Scientist: The target is a YtkA-like domain-containing protein from Alphaproteobacteria: MELDLSTTRPSSFKKFIVSVNSSLTPIAINKIHSWEIRVKTPDGRPVNDATITIIGGMPMHQHGMPTAPRVTKNLGQGRYLLEGMKFSMTGWWELIVQIDAGSFQDNVTFNLMLR

The starting binder is a nanobody, numbered sequentially along its chain: EVQLLESGGGLVQAGDSLRLSCAASGRTLSLFSVGWFRQAPGKEREFVAAINWYRGSTYYADSVKGRFTISRDNAKNTVYLQMNSLKPEDTAIYYCAATRNVYYRWLIQPEQYEYWGQGTQVTVSS

Backbone model:
Amino acid sequence: MELDLSTTRPSSFKKFIVSVNSSLTPIAINKIHSWEIRVKTPDGRPVNDATITIIGGMPMHQHGMPTAPRVTKNLGQGRYLLEGMKFSMTGWWELIVQIDAGSFQDNVTFNLMLR
Amino acid sequence: EVQLLESGGGLVQAGDSLRLSCAASGRTLSLFSVGWFRQAPGKEREFVAAINWYRGSTYYADSVKGRFTISRDNAKNTVYLQMNSLKPEDTAIYYCAATRNVYYRWLIQPEQYEYWGQGTQVTVSS
């Protein structure tokens, strides 16, 4: 399996550069925790007014997370606190991040392999 | 905000075809999955078909597999339900709905849909 496990990626239409960081390292199954999401423009400027939607799930099983994670805090400088992360089983997860920043909308997918 | 408008319903005979349209305004459907649900008199709303926004995967209720096809035209901001070989039991009000979810187990649940159309009547006579 050749999944891209990068935690910093350009969004699909190149509108943003997005980074994710879990507060729980390593990620344990069934442990609720938080992530930080950082959103920048391609030239490095922070994106401070984004609405961020998270869709997490397992493509092989066609189900999502047991929780409904959401951004609870704008931390400034393009950083957002995402709370309510929880992974219910080991295996391949996708974290699909939709970003709406007024004049630009885009999405980016991060892969996790939880063992 | 997404406003959804169904069209294409009507009265047809068993064996006929209809194509329903679900046109969106207010926002593009490019980041929304679209589902079709139907409700016959005295019954609960049931899942018919869905197309997700993420990979374009399509899903169908068993009762319509092989007869119905869902498709999307992002340029027209419209989703279609092609209904072939219609049967009297397909008679219902058909609703389109939109959600950001992408996984099958969520797409079959009406509770997961944020935006709904007003419905269009399909009547299939024997």

Colleague: All the structures and changes in binding here come from prediction, not measurement.

Scientist: The binder's L31, in CDR1, rests against the target's Q98 and hydrogen-bonds to it through the backbone. With L31W, would the predicted complex be more or less stable?

Colleague: About equally stable, so the starting design remains the baseline. The tryptophan lies against the target's Q98, Q105, D106 and N107 and hydrogen-bonds to Q105, but the backbone bond to Q98 is gone. The gain and the loss may cancel.

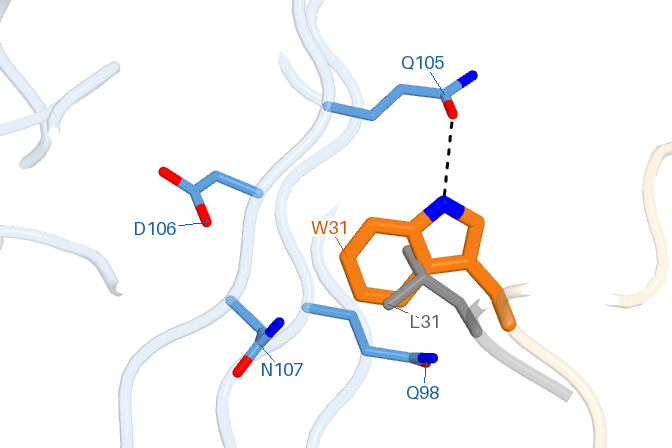
L31W beside the target's Q98, Q105, D106 and N107, with the old side chain gray, the new one orange and target residues blue. These views use one predicted model apiece and draw its polar contacts as dashes; some don't hold up in repeat predictions, and the text doesn't count them.

Scientist: In CDR2, Y54 sits against the target's I96 and T109 and hydrogen-bonds to T109. What does Y54M do to predicted affinity?

Colleague: It decreases, and the variant cannot be placed reliably on the target. Methionine is hydrophobic, but it probably cannot replace a flat ring tipped with a hydrogen-bonding hydroxyl.

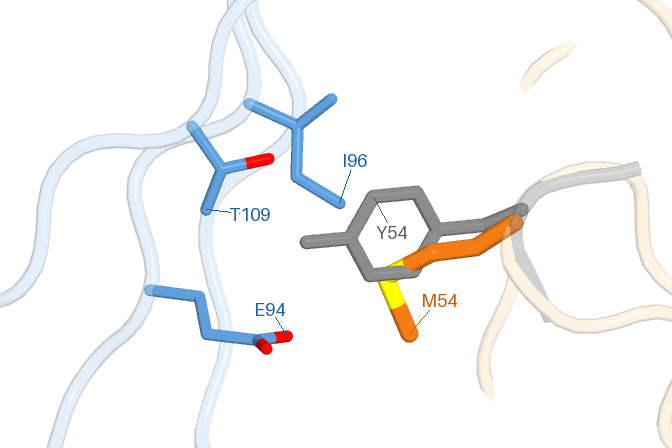
Y54M overlaid on the baseline pose, with the target's E94, I96 and T109.

Scientist: N101, in CDR3, only grazes the target's I55. Is N101G predicted to be good or bad for binding?

Colleague: Neither, and it is not kept. The binder adopts a different pose, with the glycine just brushing the target's Q98 and N107. The asparagine seems to contribute little, though the altered pose makes that uncertain.

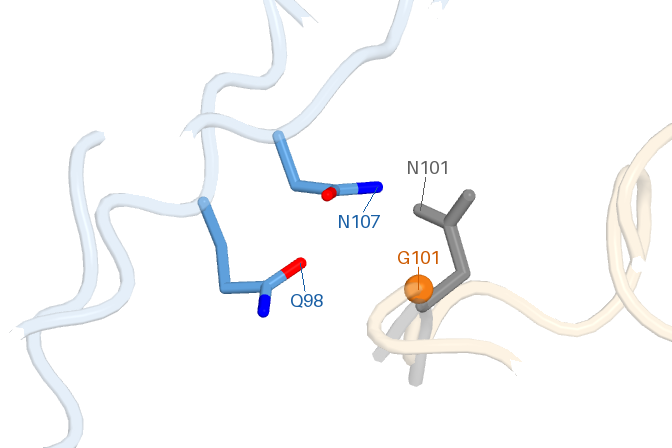
N101G with the baseline binder overlaid on the new pose, near the target's Q98 and N107.

Scientist: Back to L31 and its contacts with the target's Q98. Would an L31R variant be preferred over the baseline?

Colleague: No, the baseline is predicted to bind better, and the variant's pose is uncertain. Size alone is an unlikely cause, since tryptophan is tolerated. A flexible, charged side chain may suit this spot less than a hydrophobic one.

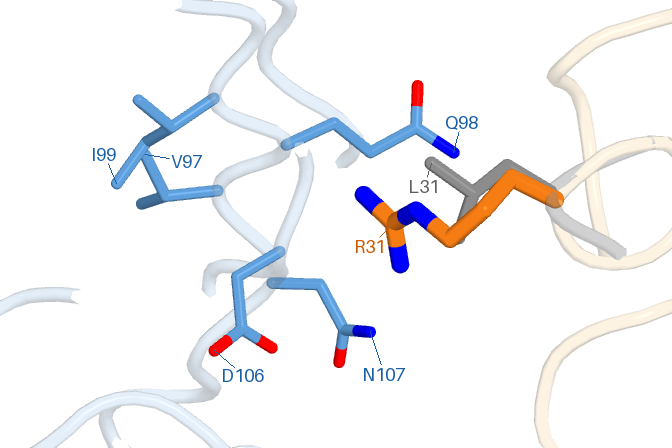
L31R overlaid on the baseline pose, with the target's V97, Q98, I99, D106 and N107.

Scientist: R55, in CDR2, forms a salt bridge with the target's E94. Would R55I raise or lower the modelled stability of the complex?

Colleague: Lower it, and no dependable pose emerges. Isoleucine is short and uncharged, so it presumably leaves that glutamate without its positive partner.

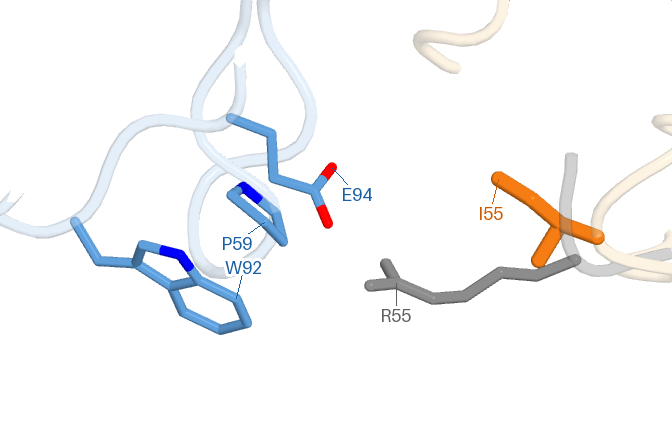
R55I overlaid on the baseline pose, with the target's P59, W92 and E94.

Scientist: Y104, in CDR3, leans on the target's Q62 and makes a backbone hydrogen bond to it. How does Y104R affect expected affinity?

Colleague: Affinity falls, and it is unclear how the variant would sit. Arginine could in principle make the same backbone bond, which suggests that the tyrosine side chain matters, either by covering Q62 or by shaping the loop.

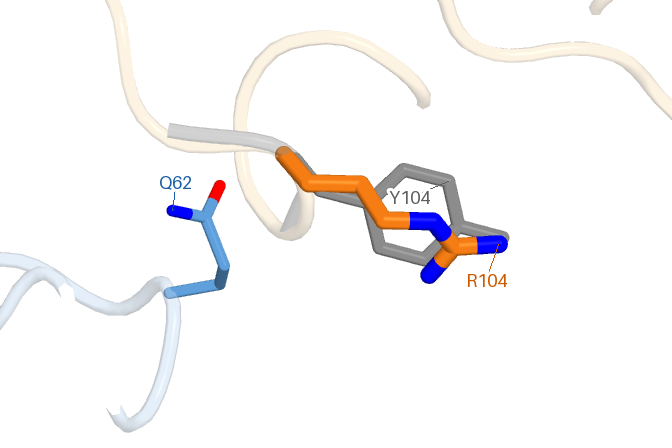
Y104R overlaid on the baseline pose, with the target's Q62.

Scientist: T28, in CDR1, makes only glancing contact with the target's Q105. Good or bad for predicted binding: T28H?

Colleague: Neither, so the baseline stands. The histidine has no consistent contact with the target. Exchanging one polar residue for another at the rim probably changes little.

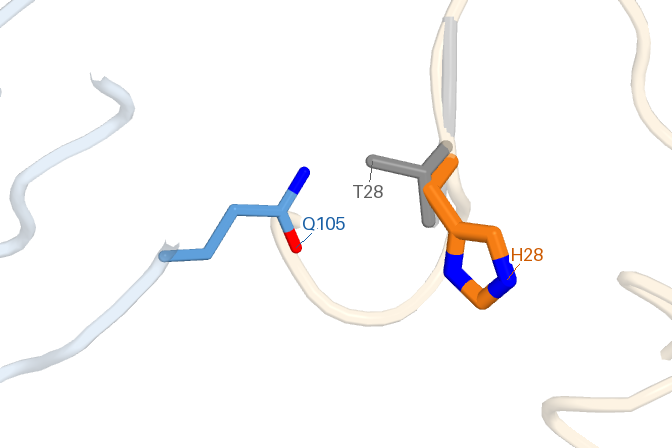
T28H with the baseline binder overlaid on the new pose, near the target's Q105.

Scientist: Take Y104 again, against the target's Q62. Do the predictions prefer Y104L to the baseline?

Colleague: No, they favor the baseline, and the variant has no well-defined placement. Neither a charged nor an aliphatic side chain stands in for tyrosine, so I suspect the aromatic ring is needed, perhaps with its hydroxyl.

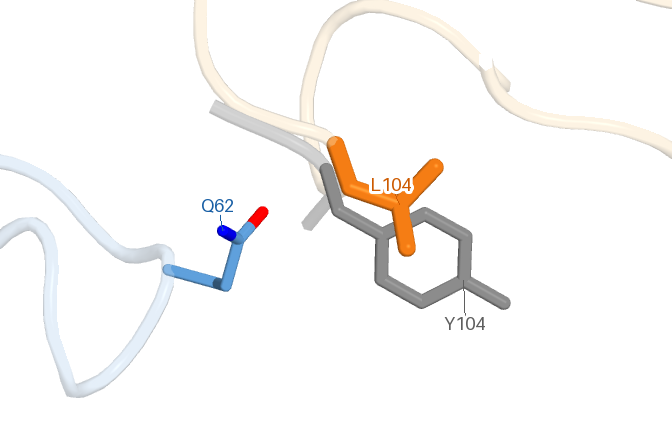
L104 from the Y104L substitution, with the target's Q62.

Scientist: Its neighbor Y103 contacts the target's I55, G56, G57, Q62 and H63, and hydrogen-bonds to E94. Is the computed complex more or less stable with Y103L?

Colleague: Less stable, with no trustworthy pose. Glycines leave a strand's backbone exposed, offering a surface that a flat ring can cover. Leucine likely fits it less well, and it has no hydroxyl for E94.

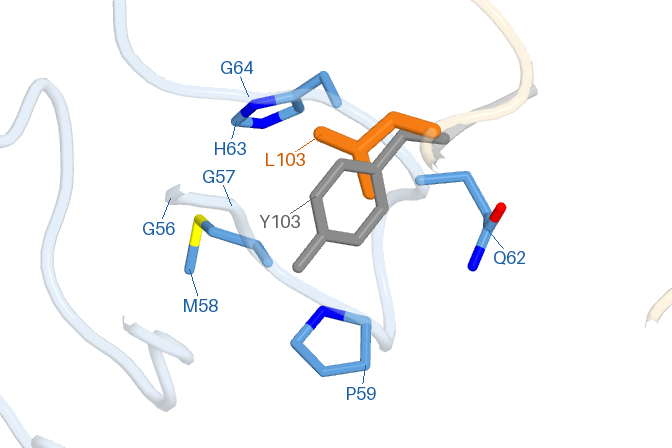
Y103L overlaid on the baseline pose, with the target's G56, G57, M58, P59, Q62, H63 and G64.

Scientist: Y54 has its ring against the target's I96 and T109, plus the hydrogen bond to T109. What is the predicted effect of Y54S on affinity?

Colleague: A decrease, and the binding mode is again unresolved. Serine keeps a hydroxyl, but is probably too short to reach T109 or cover I96.

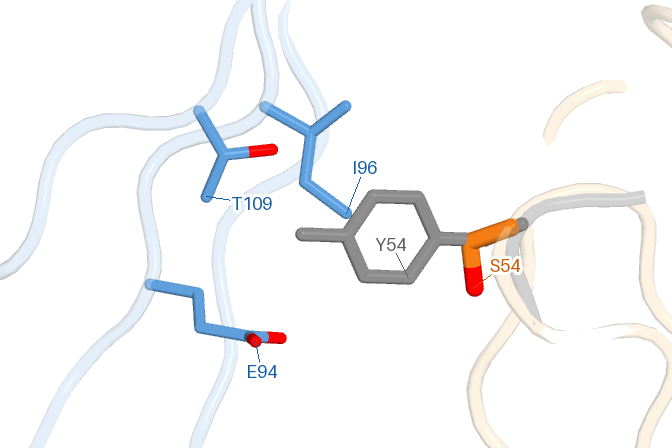
Y54S overlaid on the baseline pose, with the target's E94, I96 and T109.

Scientist: Next door in CDR2, W53 lies across the target's I96, Q98 and N107. Is W53Y expected to be good or bad for binding?

Colleague: Very bad, and the variant finds no convincing position. Being aromatic is apparently not enough. The broader double ring of tryptophan may be needed to span these strand residues.

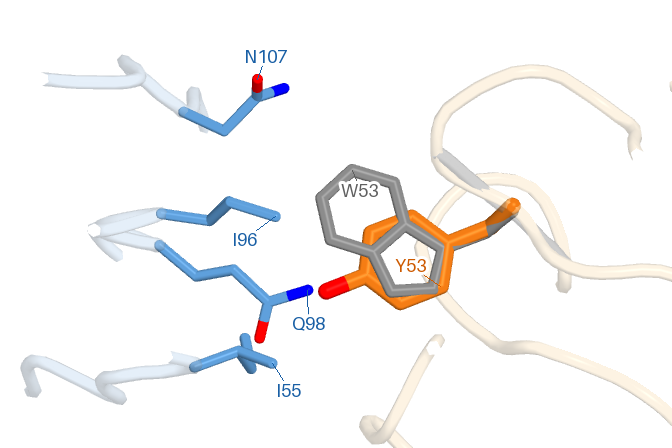
W53Y overlaid on the baseline pose, with the target's I55, I96, Q98 and N107.

Scientist: Return to T28, which skims the target's Q105. Would T28I be preferred over the baseline?

Colleague: Yes, it is predicted to bind better, and it becomes the baseline. Isoleucine also only skims Q105, so the contacts do not explain the gain. Unlike histidine, it keeps threonine's branched shape while being nonpolar, which might help settle CDR1.

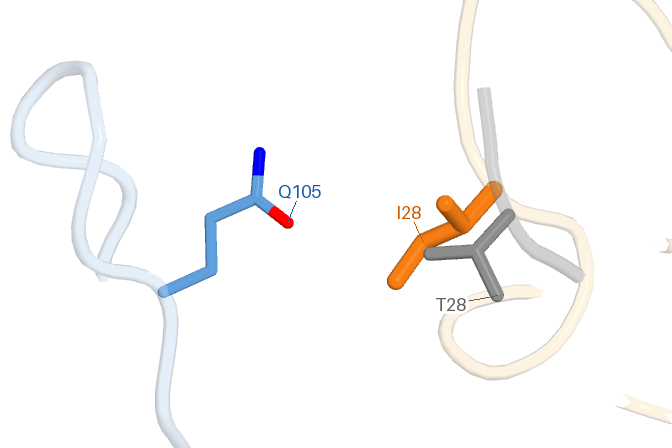
T28I beside the target's Q105.

Scientist: With I28 in place, L31 has its backbone hydrogen bond to the target's Q98 and rests against Q105. Would L31W make this complex more or less stable in the prediction?

Colleague: Much more stable, and it joins T28I in the baseline. This time the tryptophan keeps the backbone bond while spreading over the target's Q98, I99, D100, Q105 and D106. The binder's Y103 also gains packing against the target's E94.

The same substitution made no difference alongside T28, so its benefit depends on position 28. Perhaps I28 positions the loop so that the ring fits without sacrificing the hydrogen bond.

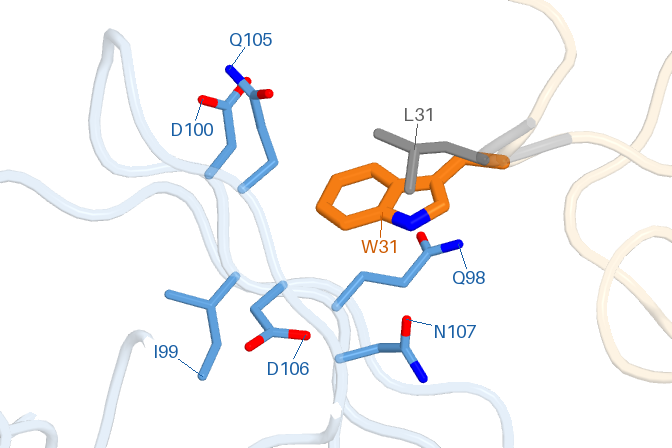
L31W with the target's Q98, I99, D100, Q105, D106 and N107.

Scientist: R55 still pairs with the target's E94. How does predicted affinity respond to R55M?

Colleague: It drops sharply, and the pose is unreliable. Methionine is closer to arginine in length and flexibility than isoleucine is, but both lack the charge. That points to the salt bridge as what matters.

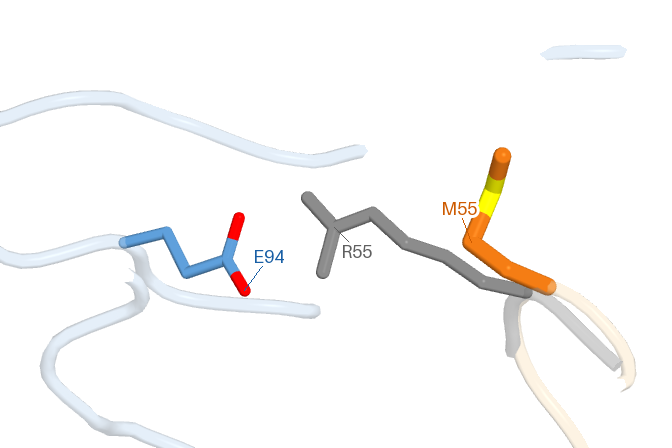
R55M overlaid on the baseline pose, with the target's E94.

Scientist: Y54 still contacts the target's I96 and T109 and hydrogen-bonds to the latter. Is Y54N good or bad for modelled binding?

Colleague: Very bad. Asparagine scarcely reaches I96, the contacts with T109 disappear, and the binder's Y103 loses its packing against the target's E94. Taken with methionine and serine, this suggests that neither hydrophobicity nor polarity suffices alone. Tyrosine offers both, with the reach to use them.

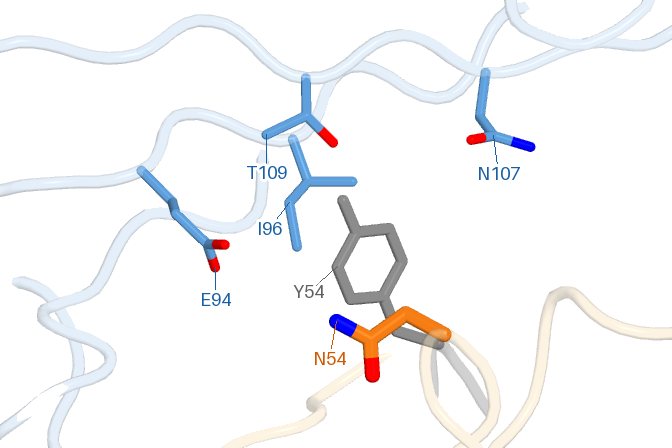
Y54N with the target's E94, I96, N107 and T109.

Scientist: The binder's W106, in CDR3, lies against the target's H63 and G64. Would the predictions choose W106E over the baseline?

Colleague: Yes, it is expected to bind better, and it is carried forward. Glutamate stays against H63 and adds a hydrogen bond to the backbone of G64, so this edge may suit a polar partner better than a bulky ring.

Other contacts shift too. The binder's W31 gains a hydrogen bond to the target's N107, and its R100 now meets the target's I55. Y103 picks up the target's P59 but stops packing against G56 and E94, while the binder's R105 loses packing against Q62. The gain may therefore reflect this wider adjustment as well as the new bond.

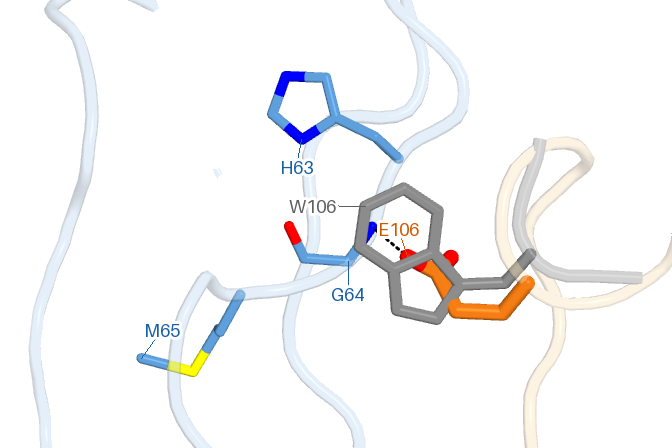
W106E with the target's H63, G64 and M65.

Scientist: V102, in CDR3, lightly touches the target's I55, Q62 and I96. Would V102W leave the predicted complex more or less stable?

Colleague: Far less stable, with no credible pose, so it is not kept. Light contact need not mean spare room. The valine lies near target residues that the binder's W53, Y54 and Y103 also use, and tryptophan probably crowds them.

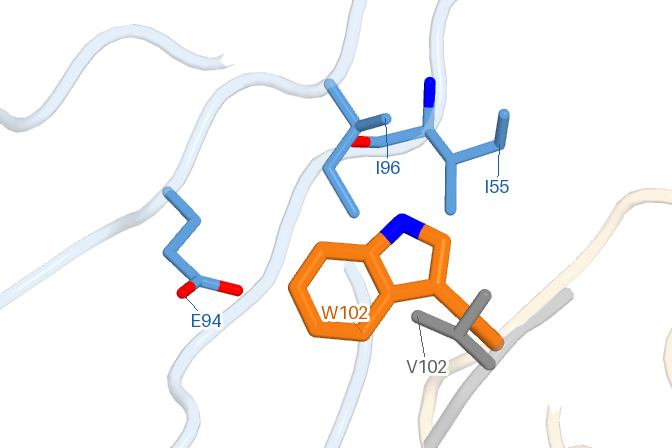
V102W overlaid on the baseline pose, with the target's I55, E94 and I96.

Scientist: Which design is best overall?

Colleague: The one carrying T28I, L31W and W106E. It is predicted to bind far better than the start, and its interface is modelled with confidence. Its sequence is: EVQLLESGGGLVQAGDSLRLSCAASGRILSWFSVGWFRQAPGKEREFVAAINWYRGSTYYADSVKGRFTISRDNAKNTVYLQMNSLKPEDTAIYYCAATRNVYYRELIQPEQYEYWGQGTQVTVSS

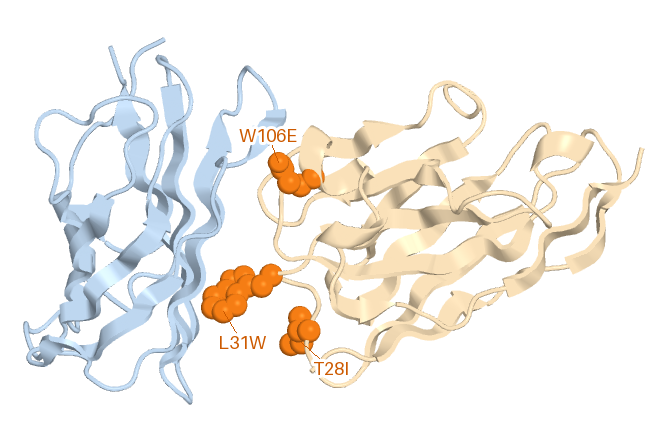
The final complex, with the target pale blue, the binder pale orange and the side chains that differ from the start as orange spheres.

Scientist: What does this target want from a binder?

Colleague: The predictions favor broad aromatic side chains across its strands, secured by hydrogen bonds and a salt bridge. In CDR2, that means W53 over the target's I96, Q98 and N107, Y54 reaching T109, and positively charged R55 paired with E94. In CDR3, they favor Y103 over the target's G57 to P59, Q62 and H63, with a hydrogen bond to E94, and Y104 against Q62. The binder's Y59, R100 and R105 also hydrogen-bond to the target, Y59 and R105 to Q62 and R100 to Q98, but their importance is untested.

The predicted gains lie around that core. CDR1 does best with I28 together with W31, which covers the target's Q98 to D100, Q105 and D106. At binder position 106, a glutamate that bonds to the backbone of the target's G64 is preferred to tryptophan.

The predictions argue against shrinking W53, replacing the tyrosines at binder positions 54, 103 and 104 with nonaromatic residues, removing the charge at 55, putting arginine at 31, or adding a bulky ring at 102.